The target was a bacterial MmcQ/YjbR family DNA-binding protein.

Target sequence: MADTSQRERITQYIQDTYGTQAEYLWADSPGNAIFRHSASKKWYAALMCVLPEKLGLTGEEALDVMDIKCSTIMIGSLLSTKGFLPAYHMNKNHWISIVLDNSVSDDQIIPLLELSYDCVAPKRRKKSSQPVKA

Starting minibinder: NEEERMEKEKLSIKELKALYRVLLKQAGFSDKEIERILDLFEEALKATGEKEFTLLEAAKVMQRAIRRVRREQ

All structures and binding outcomes here were predicted by a computer model, and none was measured.

With A18M+V22D+K25N+L55F installed, the first candidate was predicted to be a far inferior binder. The model could not place it reliably on the target. In the starting design, V22 on the binder's second helix sat among the target's L78, T81, F84 and Q108, while binder A18 lay against target P111 and L112. Burying an aspartate in that largely nonpolar patch was plausibly costly, though any of the four substitutions could have contributed. The starting sequence remained the working design.

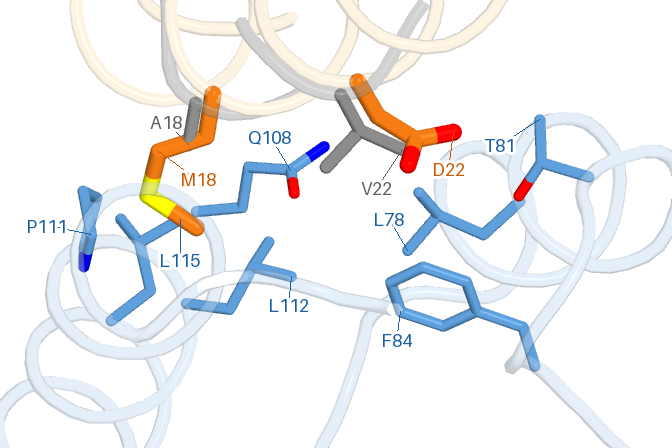
V22D and A18M overlaid on the earlier pose near target L78, F84, P111 and L112, with old side chains gray, new ones orange and target residues blue. In every panel, a dashed line is a polar contact in that particular model; some don't hold up in repeat predictions, and the text doesn't count them.

In terms of predicted binding, E9L+L11I was neither a gain nor a loss, and it was not kept. Both positions lay in the loop after the binder's first helix. L9 only grazed the target's I73, and I11 held on to I73 but lost target M74, while binder E15 gained a hydrogen bond to target S71. A more hydrophobic loop had brought no extra packing.

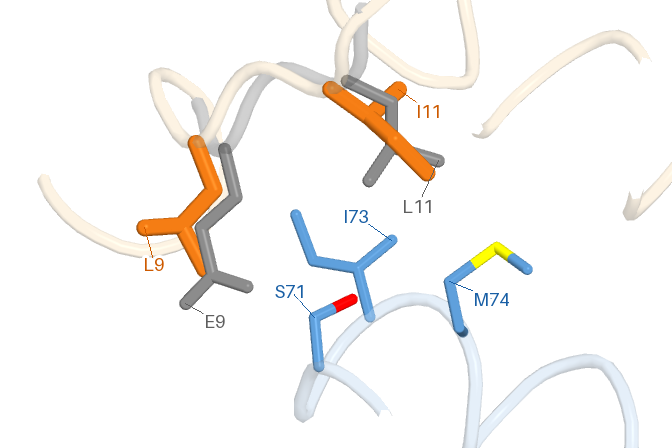
L11I and E9L beside target S71, I73 and M74.

A18F+Q26Y made computed binding much worse, leaving no trustworthy bound arrangement. The binder's small A18 had fitted against target P111 and L112, and its Q26 had touched target T81 and K82, hydrogen bonding to the K82 backbone. Two aromatic rings on this face may have kept the helix from seating.

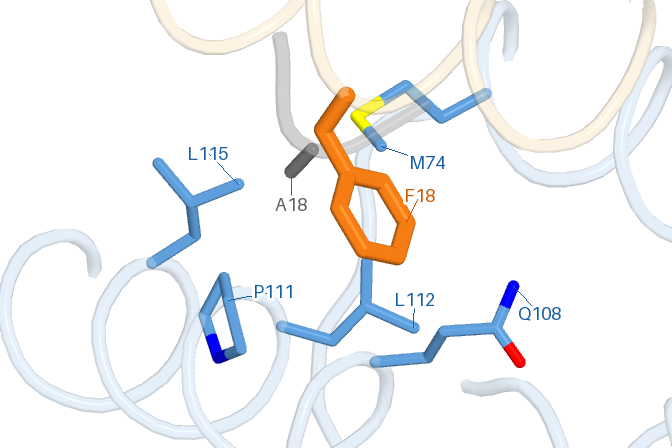
A18F among target M74, Q108, P111, L112 and L115.

Against the working design, R5M+A59E likely won on binding. On the binder's first helix, R5 had rested on target I73, whereas M5 only brushed target S71. Position 59, on the fourth helix, made no lasting target contact as either alanine or glutamate. These contacts did not explain the gain, and neither substitution was tested alone. Both entered the working design.

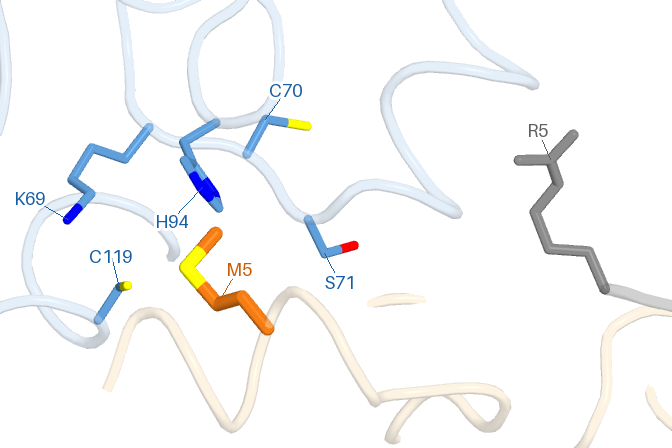
R5M near target K69, S71 and H94, with the earlier binder overlaid on the new pose.

Modelled binding after M5I+L11V+L23A+Q26R was far worse than that of the working design. The binder shifted, with R26 hydrogen bonding to the side chain and backbone of target S80 and I5 reaching target I73. Meanwhile the shorter V11 lost target M74, A23 gave up the leucine's light touch on target S77 and T81, and binder A18 left target P111. The new hydrogen bonds apparently could not make up for the disturbed packing.

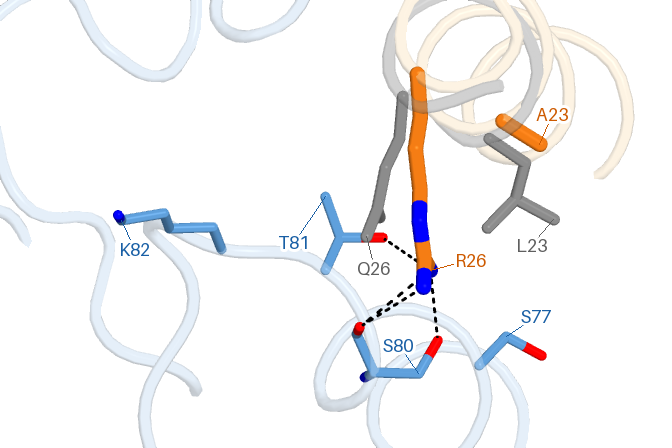
Q26R and L23A beside target S77, S80, T81 and K82.

With E9W+L11H+V22H+L55Q installed, the binder was expected to be much weaker, and no dependable complex emerged. Binder L11 and L55 had covered target I73, L11 also reaching M74, while binder V22 had occupied the patch around target L78 and F84. Making all three more polar probably weakened both hydrophobic regions at once.

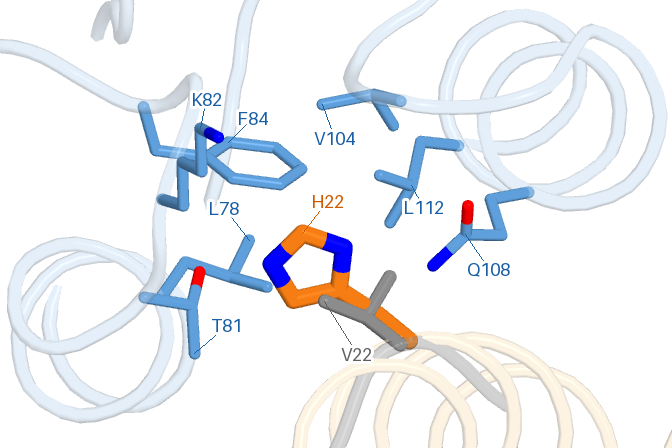
V22H overlaid on the earlier pose among target L78, T81, F84 and Q108.

For predicted binding, E2F+M6K+E15Q+I34V was an improvement over the working design. The binder's first helix changed partners. E2 had formed a salt bridge with target K69 and M6 had leaned on target H94. Now F2 lay on target I73 and G76, M5 settled against target T72 and I73, and K6 just skimmed I73. Glycine leaves an open spot on a helix surface, which may have suited the flat ring.

Binder Q15 kept the glutamate's contacts with target M74 and L115, and V34 stayed out of the interface. Better packing of the first helix was a reasonable explanation, even with binder D31 now near the like-charged target D107, but no single substitution could claim the credit. All four were carried forward.

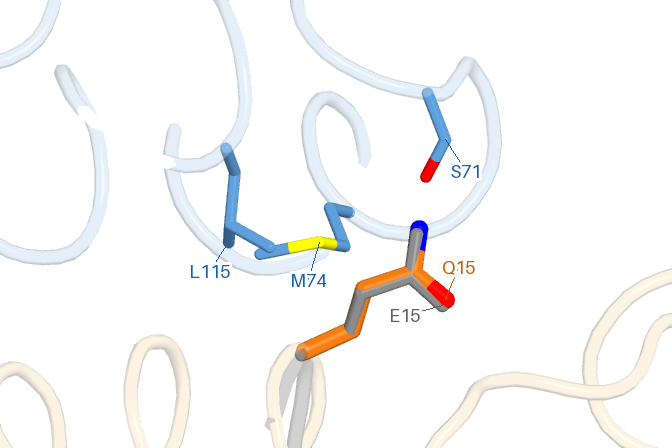
E15Q beside target S71, M74 and L115.

F2Y+K6Y+V22S+Q26L sharply worsened computed binding, and the model found no convincing placement. Serine offered little to replace the binder valine's contact with target L78 and F84, and a leucine side chain at 26 could not hydrogen bond to the target's K82 backbone. Position 22 was again a suspect, although the two tyrosines could not be judged separately.

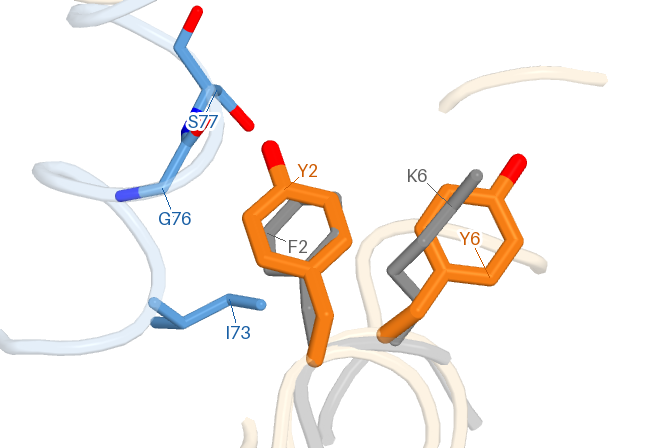
F2Y and K6Y overlaid on the earlier pose near target I73, G76 and S77.

Against the working design, M5F+Q15I+R21Y+L55M likely lost on binding by a wide margin. Binder I15 and M55 kept their predecessors' partners, and Y21 added target D107 to its Q108 contact. However, F5 came away from target T72 and I73, binder L11 lost target M74, and binder A18 lost both P111 and L112. The new side chains seemed to unsettle packing elsewhere, outweighing gains such as a salt bridge from binder K14 to target E114.

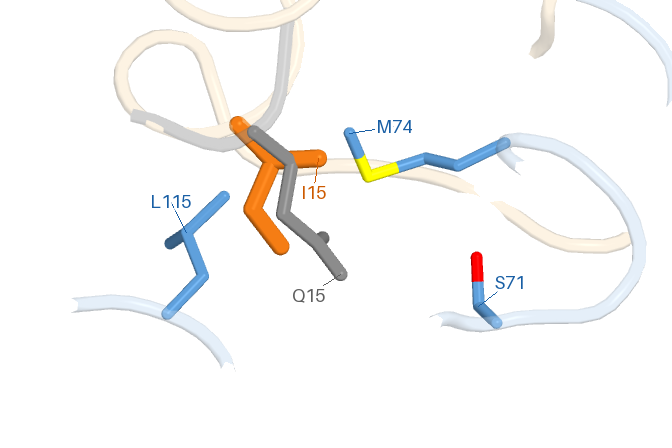
Q15I beside target S71, M74 and L115.

Predicted binding after K17V+Q26N+E43Q+L56V was on par with that of the working design, which was retained. Of these binder positions, only 26 touched the target steadily. The shorter asparagine still met target T81 but no longer reached K82 or its backbone. Elsewhere, binder A18 lost target L112 and binder K14 paired with target E114. The backbone hydrogen bond therefore looked dispensable, or at least replaceable.

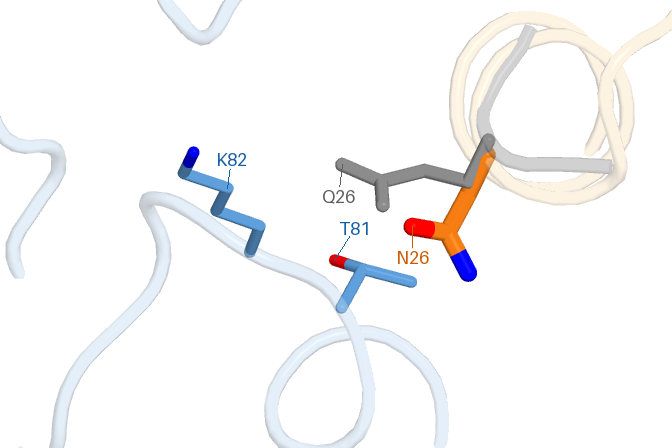
Q26N beside target T81 and K82.

With V22E+K25N installed, the binder was modelled as far inferior, with no credible docked structure. A carboxylate again replaced the valine facing target L78 and F84, and asparagine removed the charge that binder K25 had used to pair with target D107. Both acidic substitutions at 22 came with K25N, so their effects were entangled. Still, the histidine and serine candidates had fared as badly with K25 intact, which pointed toward a need for nonpolar contact at 22.

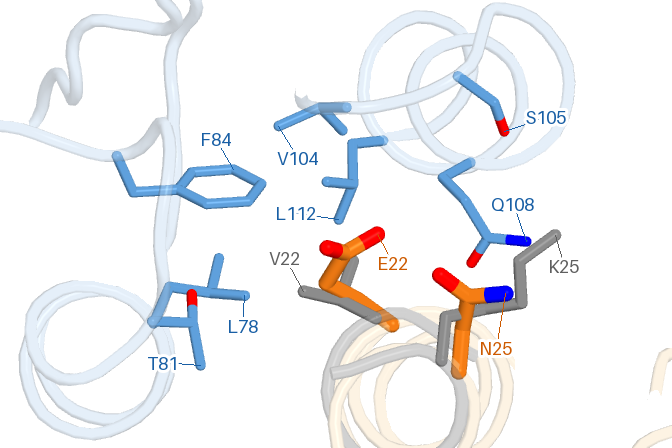
V22E and K25N near target L78, T81, F84, S105 and Q108.

In terms of expected binding, F2E+M5K+K6M+Q15E was a step backward. It undid three of the adopted substitutions and put a charge at binder position 5. Positions 2, 5 and 6 all lost steady contact with the target, whereas E15 still lay against target M74 and L115. The loss most plausibly came from stripping the hydrophobic cover off target T72, I73 and G76.

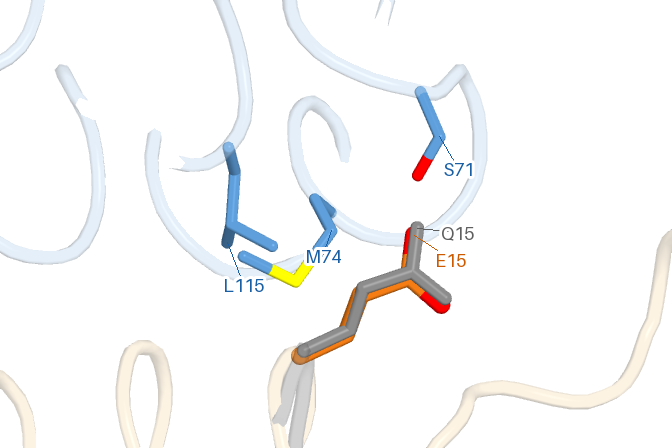
Q15E beside target S71, M74 and L115.

Under F2Y+L11M, computed binding held about level, and the working design stayed unchanged. Binder Y2 preserved the ring's contacts with target I73 and G76 and added a hydrogen bond to S77. Binder M11 reached target I73 and M74 just as leucine had. Both sites appeared to accept similar side chains, and the extra hydrogen bond, perhaps competing with water, brought no evident benefit.

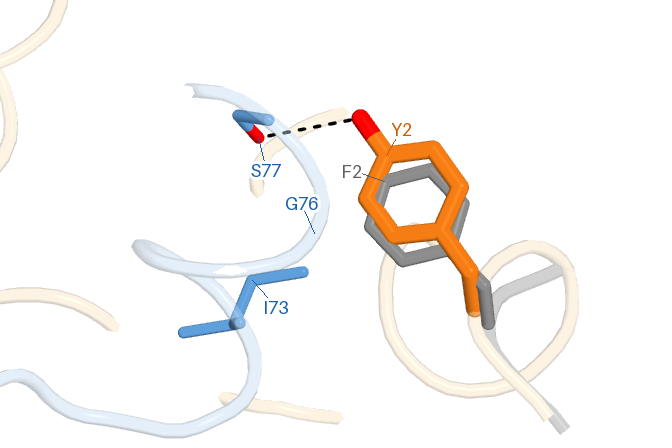
F2Y beside target I73, G76 and S77.

Against the working design, A18F+L55M likely lost on binding. Binder F18 kept target P111 but exchanged L112 for L115, while M55 stayed on target I73. Farther along the second helix, R21 lost target Q108 and V22 lost target T81. As with the earlier A18F candidate, this suggested that the ring acted as a wedge where alanine allowed a close approach, though a cost from L55M could not be excluded.

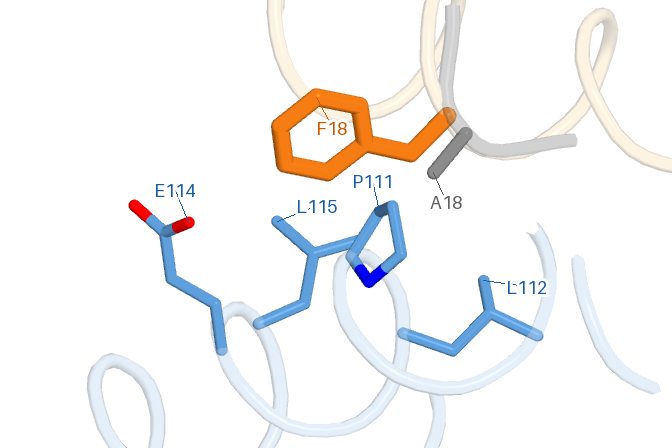
A18F beside target P111, L112, E114 and L115.

Modelled binding after L19W+Q26D was much worse than that of the working design. Binder W19 kept target S77 and L78 and added M74, but binder L11 lost that same methionine and F2 slipped off target G76. The bulky indole may have displaced its neighbors. Binder D26 retained only target T81, as asparagine had in a candidate that tied, so the added charge or the tryptophan was a likelier cause than the missing hydrogen bond.

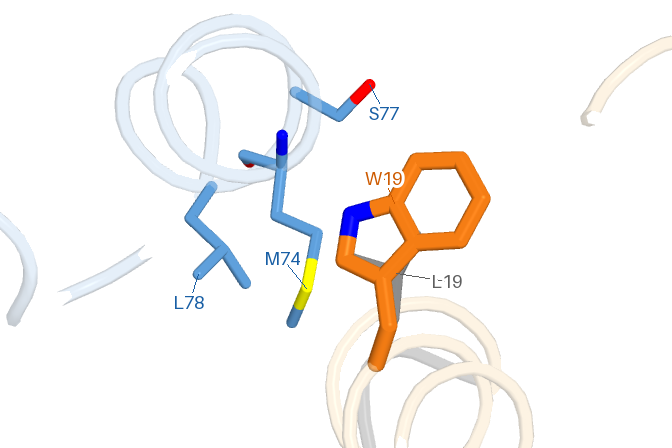
L19W beside target M74, S77 and L78.

With E9Q+R21K+L23K+L55E installed, the candidate was predicted to be an inferior binder. It did gain polar contacts: binder K21 formed a salt bridge and a backbone hydrogen bond with target D107, and K23 and E55 each hydrogen bonded to target S77. Binder Q9 remained on target I73. Yet F2 lost target I73 and G76, and M5 lost target T72, suggesting that the polar gains were a poor trade for the first helix's packing.

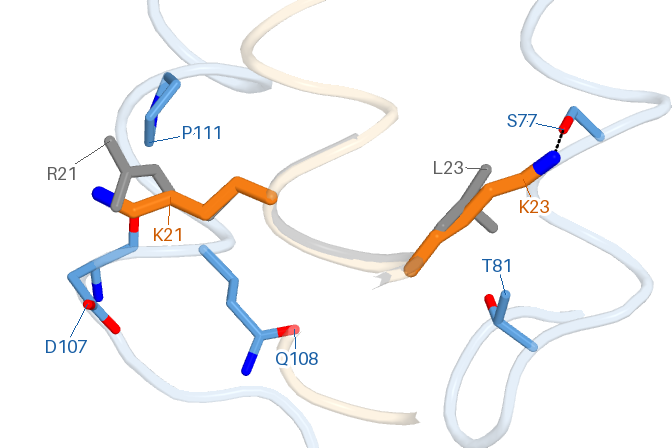
R21K and L23K near target S77, T81, D107 and Q108.

For computed binding, F2M+Q15R was a step back from the working design. Binder R15 still lay along target M74 and L115, but M2 found no steady partner where phenylalanine had covered target I73 and G76. Given the tyrosine result, position 2 seemed to benefit from a ring more than from hydrophobicity alone, although the arginine may have shared the blame.

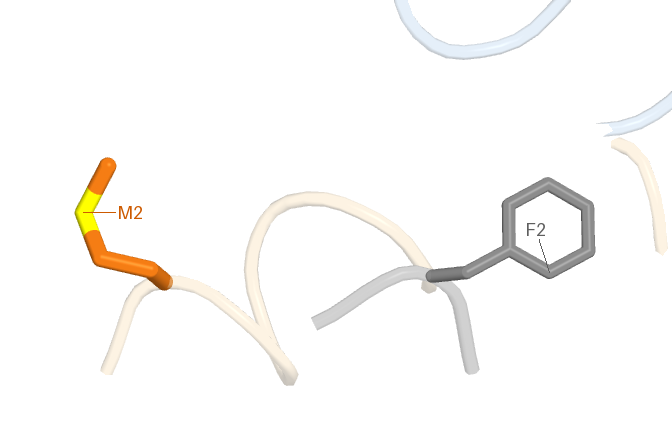
F2M, with the earlier binder overlaid on the new pose.

The best design overall carried E2F+R5M+M6K+E15Q+I34V+A59E, accumulated from the fourth and seventh candidates. It had a confidently modelled interface and was predicted to bind better than the start.

Final sequence: NFEEMKEKEKLSIKQLKALYRVLLKQAGFSDKEVERILDLFEEALKATGEKEFTLLEAEKVMQRAIRRVRREQ

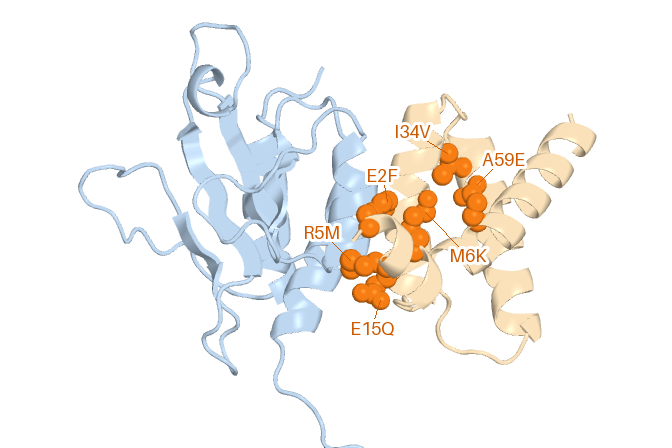
The whole final complex, with the target pale blue, the binder pale orange and side chains that differ from the start as orange spheres.

The predictions favored a binder whose second helix lay close against the target's nonpolar surface. That meant valine at 22 against target L78, T81, F84 and Q108, a small alanine at 18 against target P111 and L112, and leucine at 19 against target S77 and L78. Around target I73, they favored an aromatic ring at binder position 2, methionine at 5, leucine or a similar hydrophobic residue at 11, and leucine at 55.

Long polar side chains completed the interface. Binder K14 and K25 paired with target D118 and D107 respectively, Q15 lay on target M74 and L115, and R21 met target Q108. A neutral amide at binder position 26 suited target T81.

The predictions disfavored polar or charged residues at 22, bulky ones at 18 and 19, and new hydrogen bonds or salt bridges gained at the expense of hydrophobic packing. Because every candidate combined substitutions, these preferences were inferences, with the firmest support at position 22.